A nanobody against a YdhG-like domain-containing protein

A methionine stood out at the binding site, a flexible, nonpolar side chain midway along a stretch of helix rich in glutamate. It belonged to the target, a YdhG-like domain-containing protein from Bacteroidota. All structures and outcomes described here were computed with a structural model and remain plausible predictions, unverified by measurement.

Target sequence: MGNVEDFISQLENDQKEIMLYFHELLAHQLELEDRIRFKIPFYYHKSWVCYLNPIKKNAVELAFLFGQELSNQQGLLEANGRKQVAGIRFSKVEEIPVDLVYEVIQEALMLDEMKYNKRKSKSP

Starting nanobody: QVQLVETGGGLVQPGGSLRLSCTASGFEIEEHNMHWVRQAPGKGLEWLSSIFGRNGRISYADSVKGRFTISRDNAKNTLYLQMNSLQPDDTAVYFCARLRYKRGSRSRIYWGQGTQVTVSS

A model of the two together, with the target as the first chain:
């Protein structure tokens, strides 16, 4: 069992269900690399893209490291006073707008790819 | 084998229009998320538009909303970008892309070779 899976197994109730949903999507379906960083699960594509942050005992934020560069056409992302990060808070797994959240994740992966290729800009 | 081929670029005057095409082979475009991006001279990549395979939802970057239109013809397995009201700062190489995720696959994105759009008097 990996370090992120151990972390999730120790959560309870709705937080655990939300984390399991996103871990299955991010790590297994999308095959992002996962690690515990700063005591919470982070997900990597070409760089670190997003993390899952338990909020108190009843919510989880899916946060995107460069979330304020995303389009936010779904209207889901909130900065909450942060200058680079923006995320989406969930209290119940059944309330996740799965198609819209999937779109946000896909846009974040495209942004990650574009930033990676920018660092290699002399060789397109 | 997955391939993407962009065509339809060229030289156009400011205010003009072009339609880009991206012909896909090796997969059905209606089953996947498809994207248009561009790279202006000396700049990084810029995302422009997406069409999502699950529900056909479309999104645009603010810089092109109202001027560019993404569409697809599933029978021809072709993605389109209709570009209107072109200006000199739209000059770039334009690419279509597909994000790919499979278990055991290392490939993350398929890109075409790109098509040059030049907007100049």
């Amino acid at each position: 069992m990996g370090n992120v899976e151990d972390f999730i197994s120790q959560l309870e109730n709705d937080q655990k269900e939300i984390m399991l949903y996103f871990h299955e999507l991010l790590a297994h379906q999308l095959e992002l690399e996962d690690r515990i960083r700063f005591k919470i699960p982070f997900y990597y594509h070409k760089s670190w893209v997003c993390y899952l942050n338990p909020i108190k005992k009843n919510a989880v934020e899916l946060a995107f490291l460069f979330g304020q560069e995303l389009s936010n056409q779904q209207g889901l992302l909130e900065a909450n006073g942060r200058k680079q990060v923006a995320g989406i808070r969930f209290s119940k797994v059944e309330e996740i707008p799965v198609d819209l959240v999937y779109e946000v994740i896909q846009e974040a992966l495209m942004l990650d790819e574009m930033k990676y290729n920018k660092r290699k800009s002399k060789s397109p | 084998q997955v391939q993407l081929v962009e065509t339809g670029g060229g030289l156009v005057q400011p205010g003009g229009s072009l339609r880009l095409s991206c012909t896909a082979s090796g997969f059905e475009i209606e089953e996947h998320n498809m994207h248009w991006v561009r790279q202006a001279p000396g700049k990084g990549l810029e995302w422009l538009s997406s069409i999502f395979g699950r529900n056909g939802r479309i999104s645009y970057a603010d810089s092109v909303k109202g001027r560019f239109t993404i569409s697809r013809d599933n029978a021809k397995n072709t993605l389109y970008l209709q570009m209107n009201s072109l200006q000199p700062d739209d000059t770039a190489v334009y690419f279509c892309a597909r994000l790919r995720y499979k278990r055991g696959s290392r490939s993350r994105i398929y890109w075409g070779q790109g098509t040059q759009v030049t907007v100049s008097s």

Numbering ran sequentially along each chain, not by an antibody scheme. That methionine, target Met110, lay against binder His35 and Leu99. The binder's CDR2 loop faced the acidic start of the same helix, its framework covered target Met114, and CDR3 reached target His45. Each candidate added one binder substitution to the best design so far and was compared with it.

The first candidate, p.Ala97Met, was predicted to impair binding. At the base of CDR3, alanine had only grazed target Met110. Methionine may have been too long for the space, but the model could not place this variant reliably.

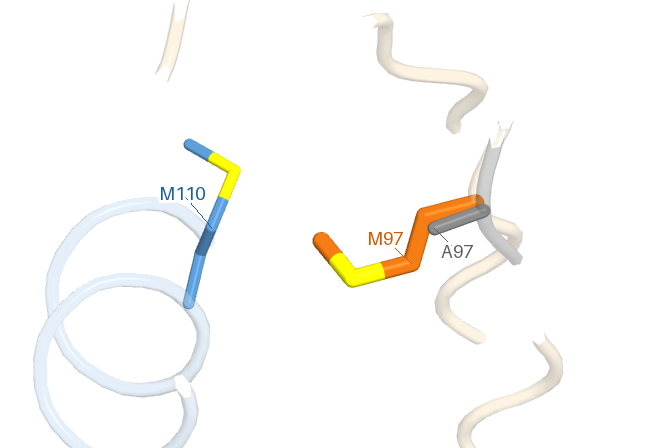
Binder p.Ala97Met beside target Met110, with the old side chain gray, the new one orange and the target blue. Each close-up shows one of several predicted models, with close polar atoms joined by dashes; the description keeps to bonds found in a majority of the models.

The calculation disfavored p.Arg108Lys in CDR3. Arginine had hydrogen-bonded to target His45. Lysine kept the charge with fewer hydrogen-bond donors, which may have mattered in this setting, although no dependable structure emerged to show it.

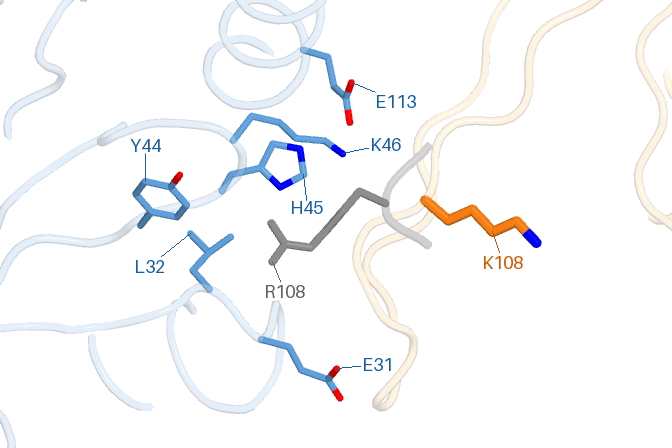
Binder p.Arg108Lys near target Glu31, His45 and Lys46.

In CDR1, p.Asn33Leu was predicted to impair binding. Asparagine had brushed target Tyr102 and Gln106. The new complex was uncertain, so a poor fit between the bulkier, nonpolar leucine and these neighbors was only an inference.

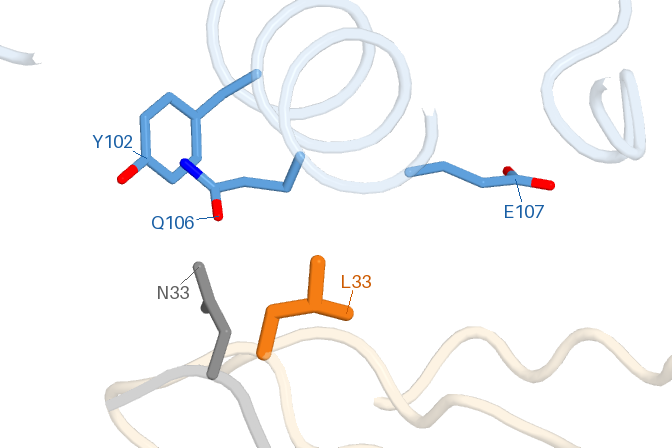
Binder p.Asn33Leu near target Tyr102, Gln106 and Glu107.

The CDR2 substitution p.Phe52Asn was disfavored by the calculation. The phenyl ring had rested against target Glu103, offering a broad surface that a small amide probably could not replace. The variant had no trustworthy placement.

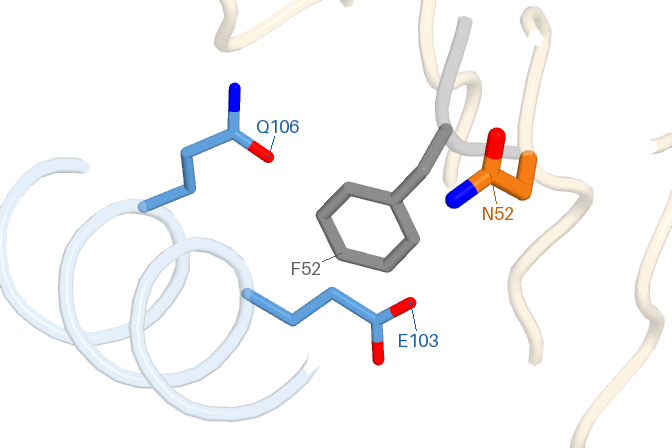
Binder p.Phe52Asn near target Glu103 and Gln106.

Predicted binding was impaired by p.Leu99Asp. This CDR3 leucine had packed against target Gln106 and Met110. The new contacts were unresolved, but burying a carboxylate beside methionine would be expected to cost it its water without supplying a countercharge.

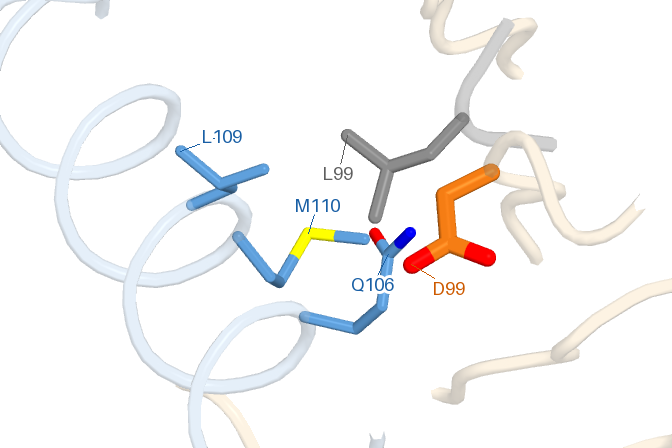
Binder p.Leu99Asp near target Gln106, Leu109 and Met110.

The candidate carrying p.Asn55Ile was disfavored. This CDR2 asparagine had sat just within reach of target Asp99 and Glu103. A hydrocarbon plausibly suited that acidic edge less well than an amide, though its position could not be established.

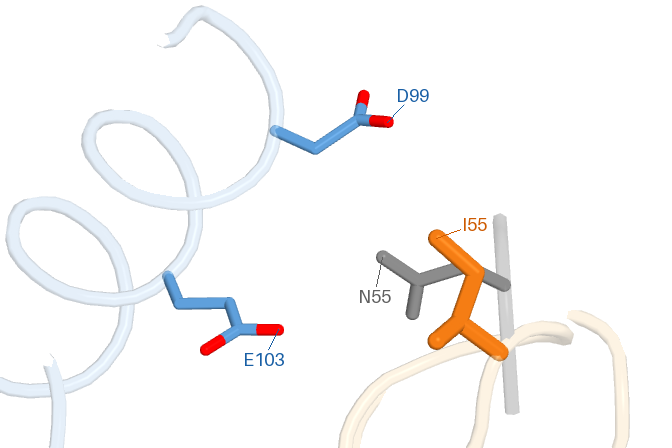
Binder p.Asn55Ile near target Asp99 and Glu103.

One residue earlier, p.Arg54Leu was predicted to impair binding. Arginine had formed a salt bridge with target Asp99 and leaned on target Tyr102. Leucine had neither its charge nor its reach, and the model found no convincing arrangement.

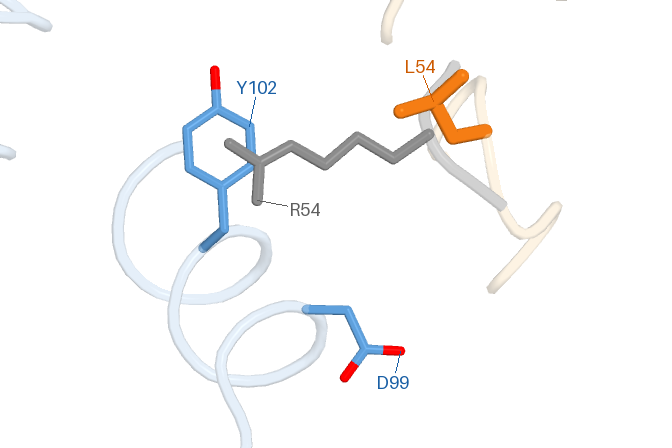
Binder p.Arg54Leu near target Asp99 and Tyr102.

The calculation disfavored p.Phe52Leu. Leucine preserved the nonpolar character of the ring that had covered target Glu103, yet the complex became uncertain. This suggested that size or flatness mattered beyond hydrophobicity.

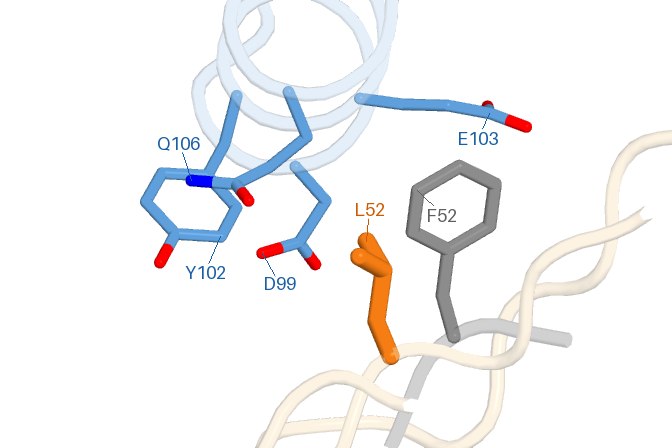
Binder p.Phe52Leu near target Tyr102, Glu103 and Gln106.

At the same position, p.Phe52Gln was predicted to impair binding. Glutamine offered more reach than asparagine and could in principle have hydrogen-bonded to target Glu103, but no reliable structure showed it making up for the ring.

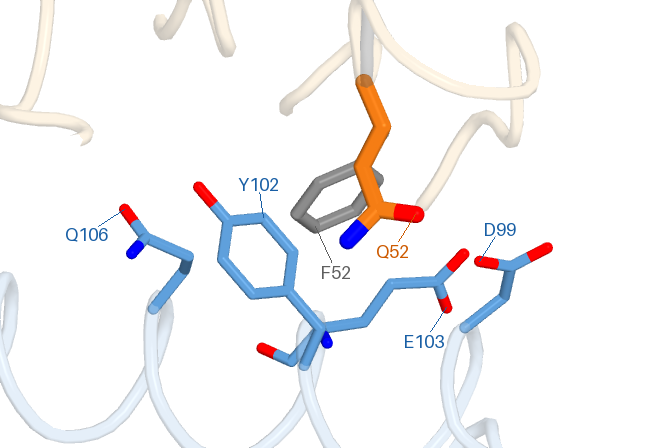
Binder p.Phe52Gln, laid onto the earlier pose, near target Glu103 and Gln106.

Elsewhere in CDR2, p.Arg57Lys was disfavored. Arginine had packed against target Leu100 and Glu103 and formed a salt bridge with the latter. The lysine variant could not be placed with confidence, so positive charge alone was apparently insufficient.

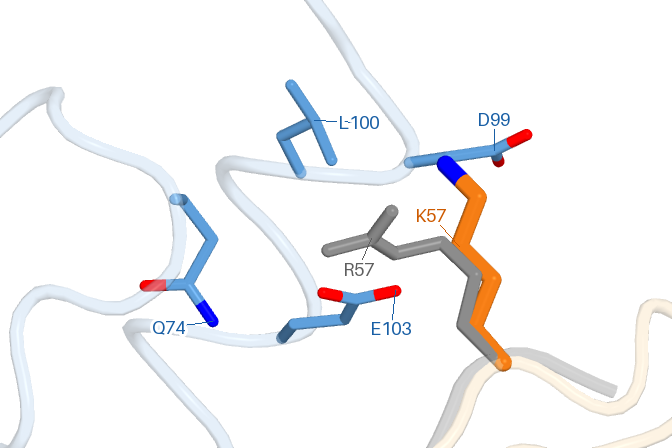
Binder p.Arg57Lys, laid onto the earlier pose, near target Leu100 and Glu103.

With p.Arg54Thr, predicted binding was impaired. Threonine was polar but short and neutral, and probably could not reproduce arginine's contacts with target Asp99 and Tyr102. Its own contacts remained undetermined.

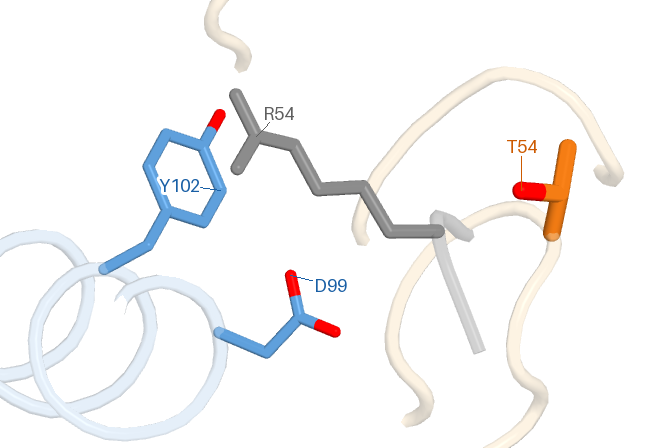
Binder p.Arg54Thr, laid onto the earlier pose, near target Asp99 and Tyr102.

The substitution p.Phe52Lys was disfavored by the calculation. A positive charge might have paired with target Glu103, where the ring had rested, but no credible complex resulted. As with the other replacements here, the loss of aromatic packing was a reasonable explanation.

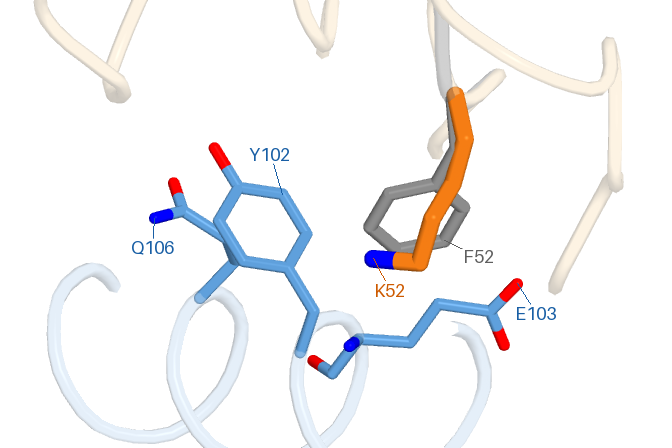
Binder p.Phe52Lys, laid onto the earlier pose, near target Tyr102, Glu103 and Gln106.

In CDR3, p.Arg103Lys left predicted binding essentially unchanged. Arginine had scarcely reached target Glu31, whereas lysine packed against it and made a backbone hydrogen bond to it. Binder Tyr101 also gained packing and a hydrogen bond with target Gln106. The contacts did not explain why these additions brought no benefit, and the starting nanobody remained the best design so far.

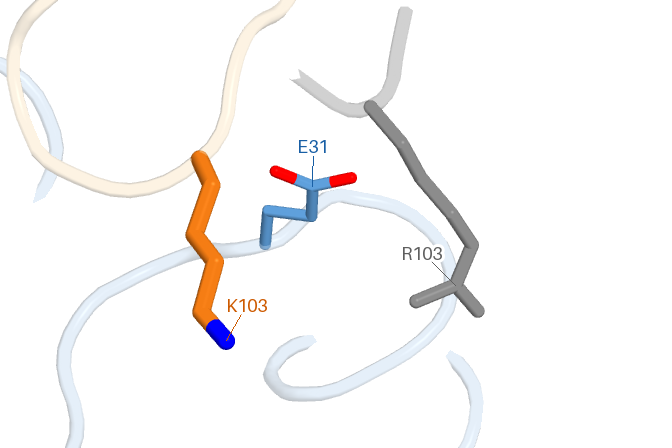
Binder p.Arg103Lys beside target Glu31, with the old binder laid onto the new pose.

The candidate with p.Asn33Thr was predicted to improve binding greatly. Where asparagine had only skimmed target Tyr102 and Gln106, threonine packed against that glutamine. Target Gln106 also gained packing from binder Phe52 and a hydrogen bond from binder Tyr101, while binder Arg103 bonded to the backbone of target Ala27. Compact, polar and branched close to the backbone, threonine perhaps let the loops settle around the helix in a way that asparagine and leucine did not. This became the best design so far.

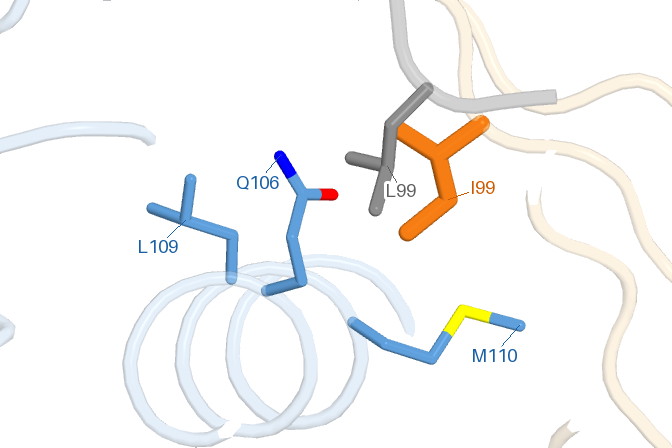
Binder p.Leu99Ile near target Gln106, Leu109 and Met110.



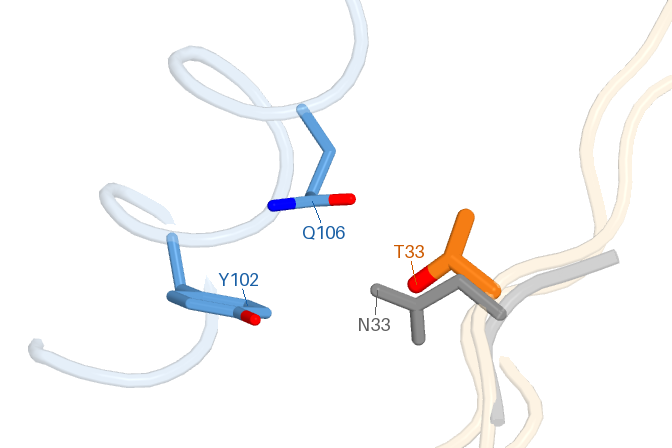
Binder p.Asn33Thr near target Tyr102 and Gln106.

On that background, p.Arg103Leu was strongly disfavored. Arginine had by then been hydrogen-bonding to the backbone of target Ala27, Glu31 and Leu32, and packing against that glutamate. Leucine, whose side chain has no donors, kept only a faint contact with target Glu31. Binder Phe52 also lost its packing on target Gln106, and binder Arg108 its hydrogen bonds, suggesting that a long, basic side chain here helped hold the wider interface.

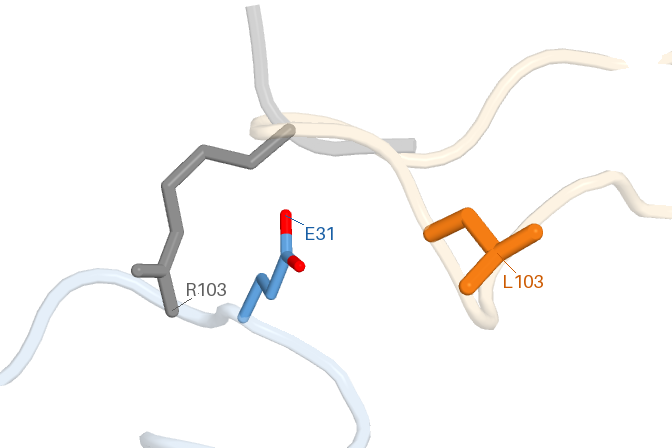
Binder p.Arg103Leu beside target Glu31, with the old binder laid onto the new pose.

Tried with binder Thr33 in place, p.Arg108Lys was favored by the calculation. Arginine had hydrogen-bonded to target His45 and the backbone of target Glu31, and packed against target His45 and Lys46. Lysine kept only the packing, while binder Gln39 in the framework gained a contact with target Ser121. These changes did not clearly explain the gain. The same substitution had been disfavored in the starting design, so its effect depended on its background. It was carried forward with p.Asn33Thr.

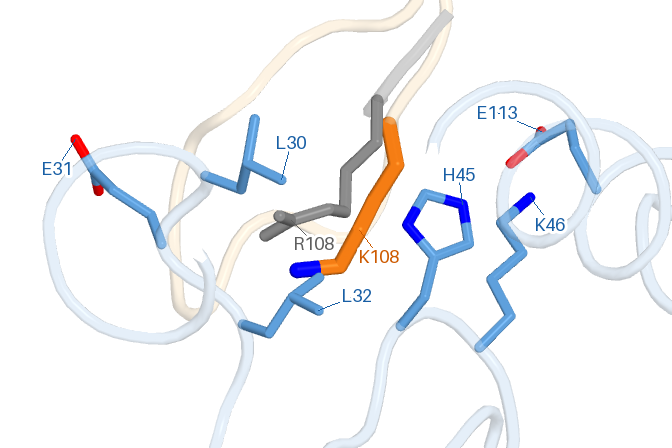
Binder p.Arg108Lys near target Glu31, His45, Lys46 and Glu113.

The substitution p.Arg54Tyr was predicted to impair binding severely. In the best design so far, arginine lay against target Tyr102 without its earlier salt bridge. Tyrosine might have stacked there, but the model gave no reliable complex. Leucine, threonine and tyrosine all removed a long, flexible cation near an acidic surface, which may have mattered more than any single salt bridge.

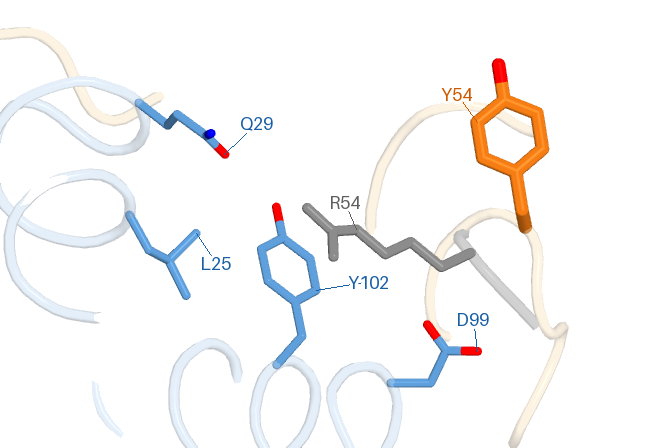
Binder p.Arg54Tyr, laid onto the earlier pose, near target Asp99 and Tyr102.

The best design overall combined p.Asn33Thr and p.Arg108Lys. It was strongly favored over the start, and its interface was predicted with moderate confidence.

Final nanobody: QVQLVETGGGLVQPGGSLRLSCTASGFEIEEHTMHWVRQAPGKGLEWLSSIFGRNGRISYADSVKGRFTISRDNAKNTLYLQMNSLQPDDTAVYFCARLRYKRGSRSKIYWGQGTQVTVSS

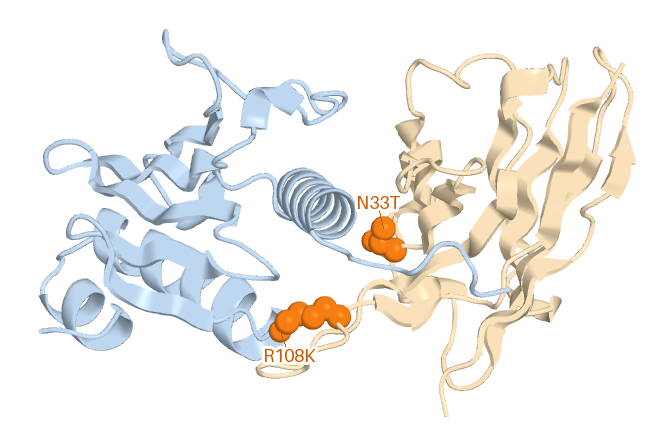
The final complex, with the target pale blue, the binder pale orange and the side chains from p.Asn33Thr and p.Arg108Lys as orange spheres.

The predictions favored a binder that fitted closely along the target helix. Around target Gln106, they preferred a compact threonine at binder position 33, alongside a hydrogen bond from binder Tyr101 and an aromatic ring at binder position 52. Near target Met110, they preferred a small residue at binder position 97 and leucine at binder position 99. Even p.Leu99Ile, tried on the starting design just before p.Asn33Thr, was disfavored and could not be placed reliably, so shape seemed to matter as well as nonpolarity. Binder Val37 and Leu45 covered target Met114, though neither was varied.

At the acidic patches, the calculation favored arginine at binder positions 54 and 57, facing target Tyr102 and Glu103, and a long, basic hydrogen-bond donor at binder position 103, beside target Glu31. Lysine at binder position 108 was preferred only once binder Thr33 was present. The predictions argued against removing those positive charges, replacing the CDR2 ring, or adding bulk or negative charge beside target Met110.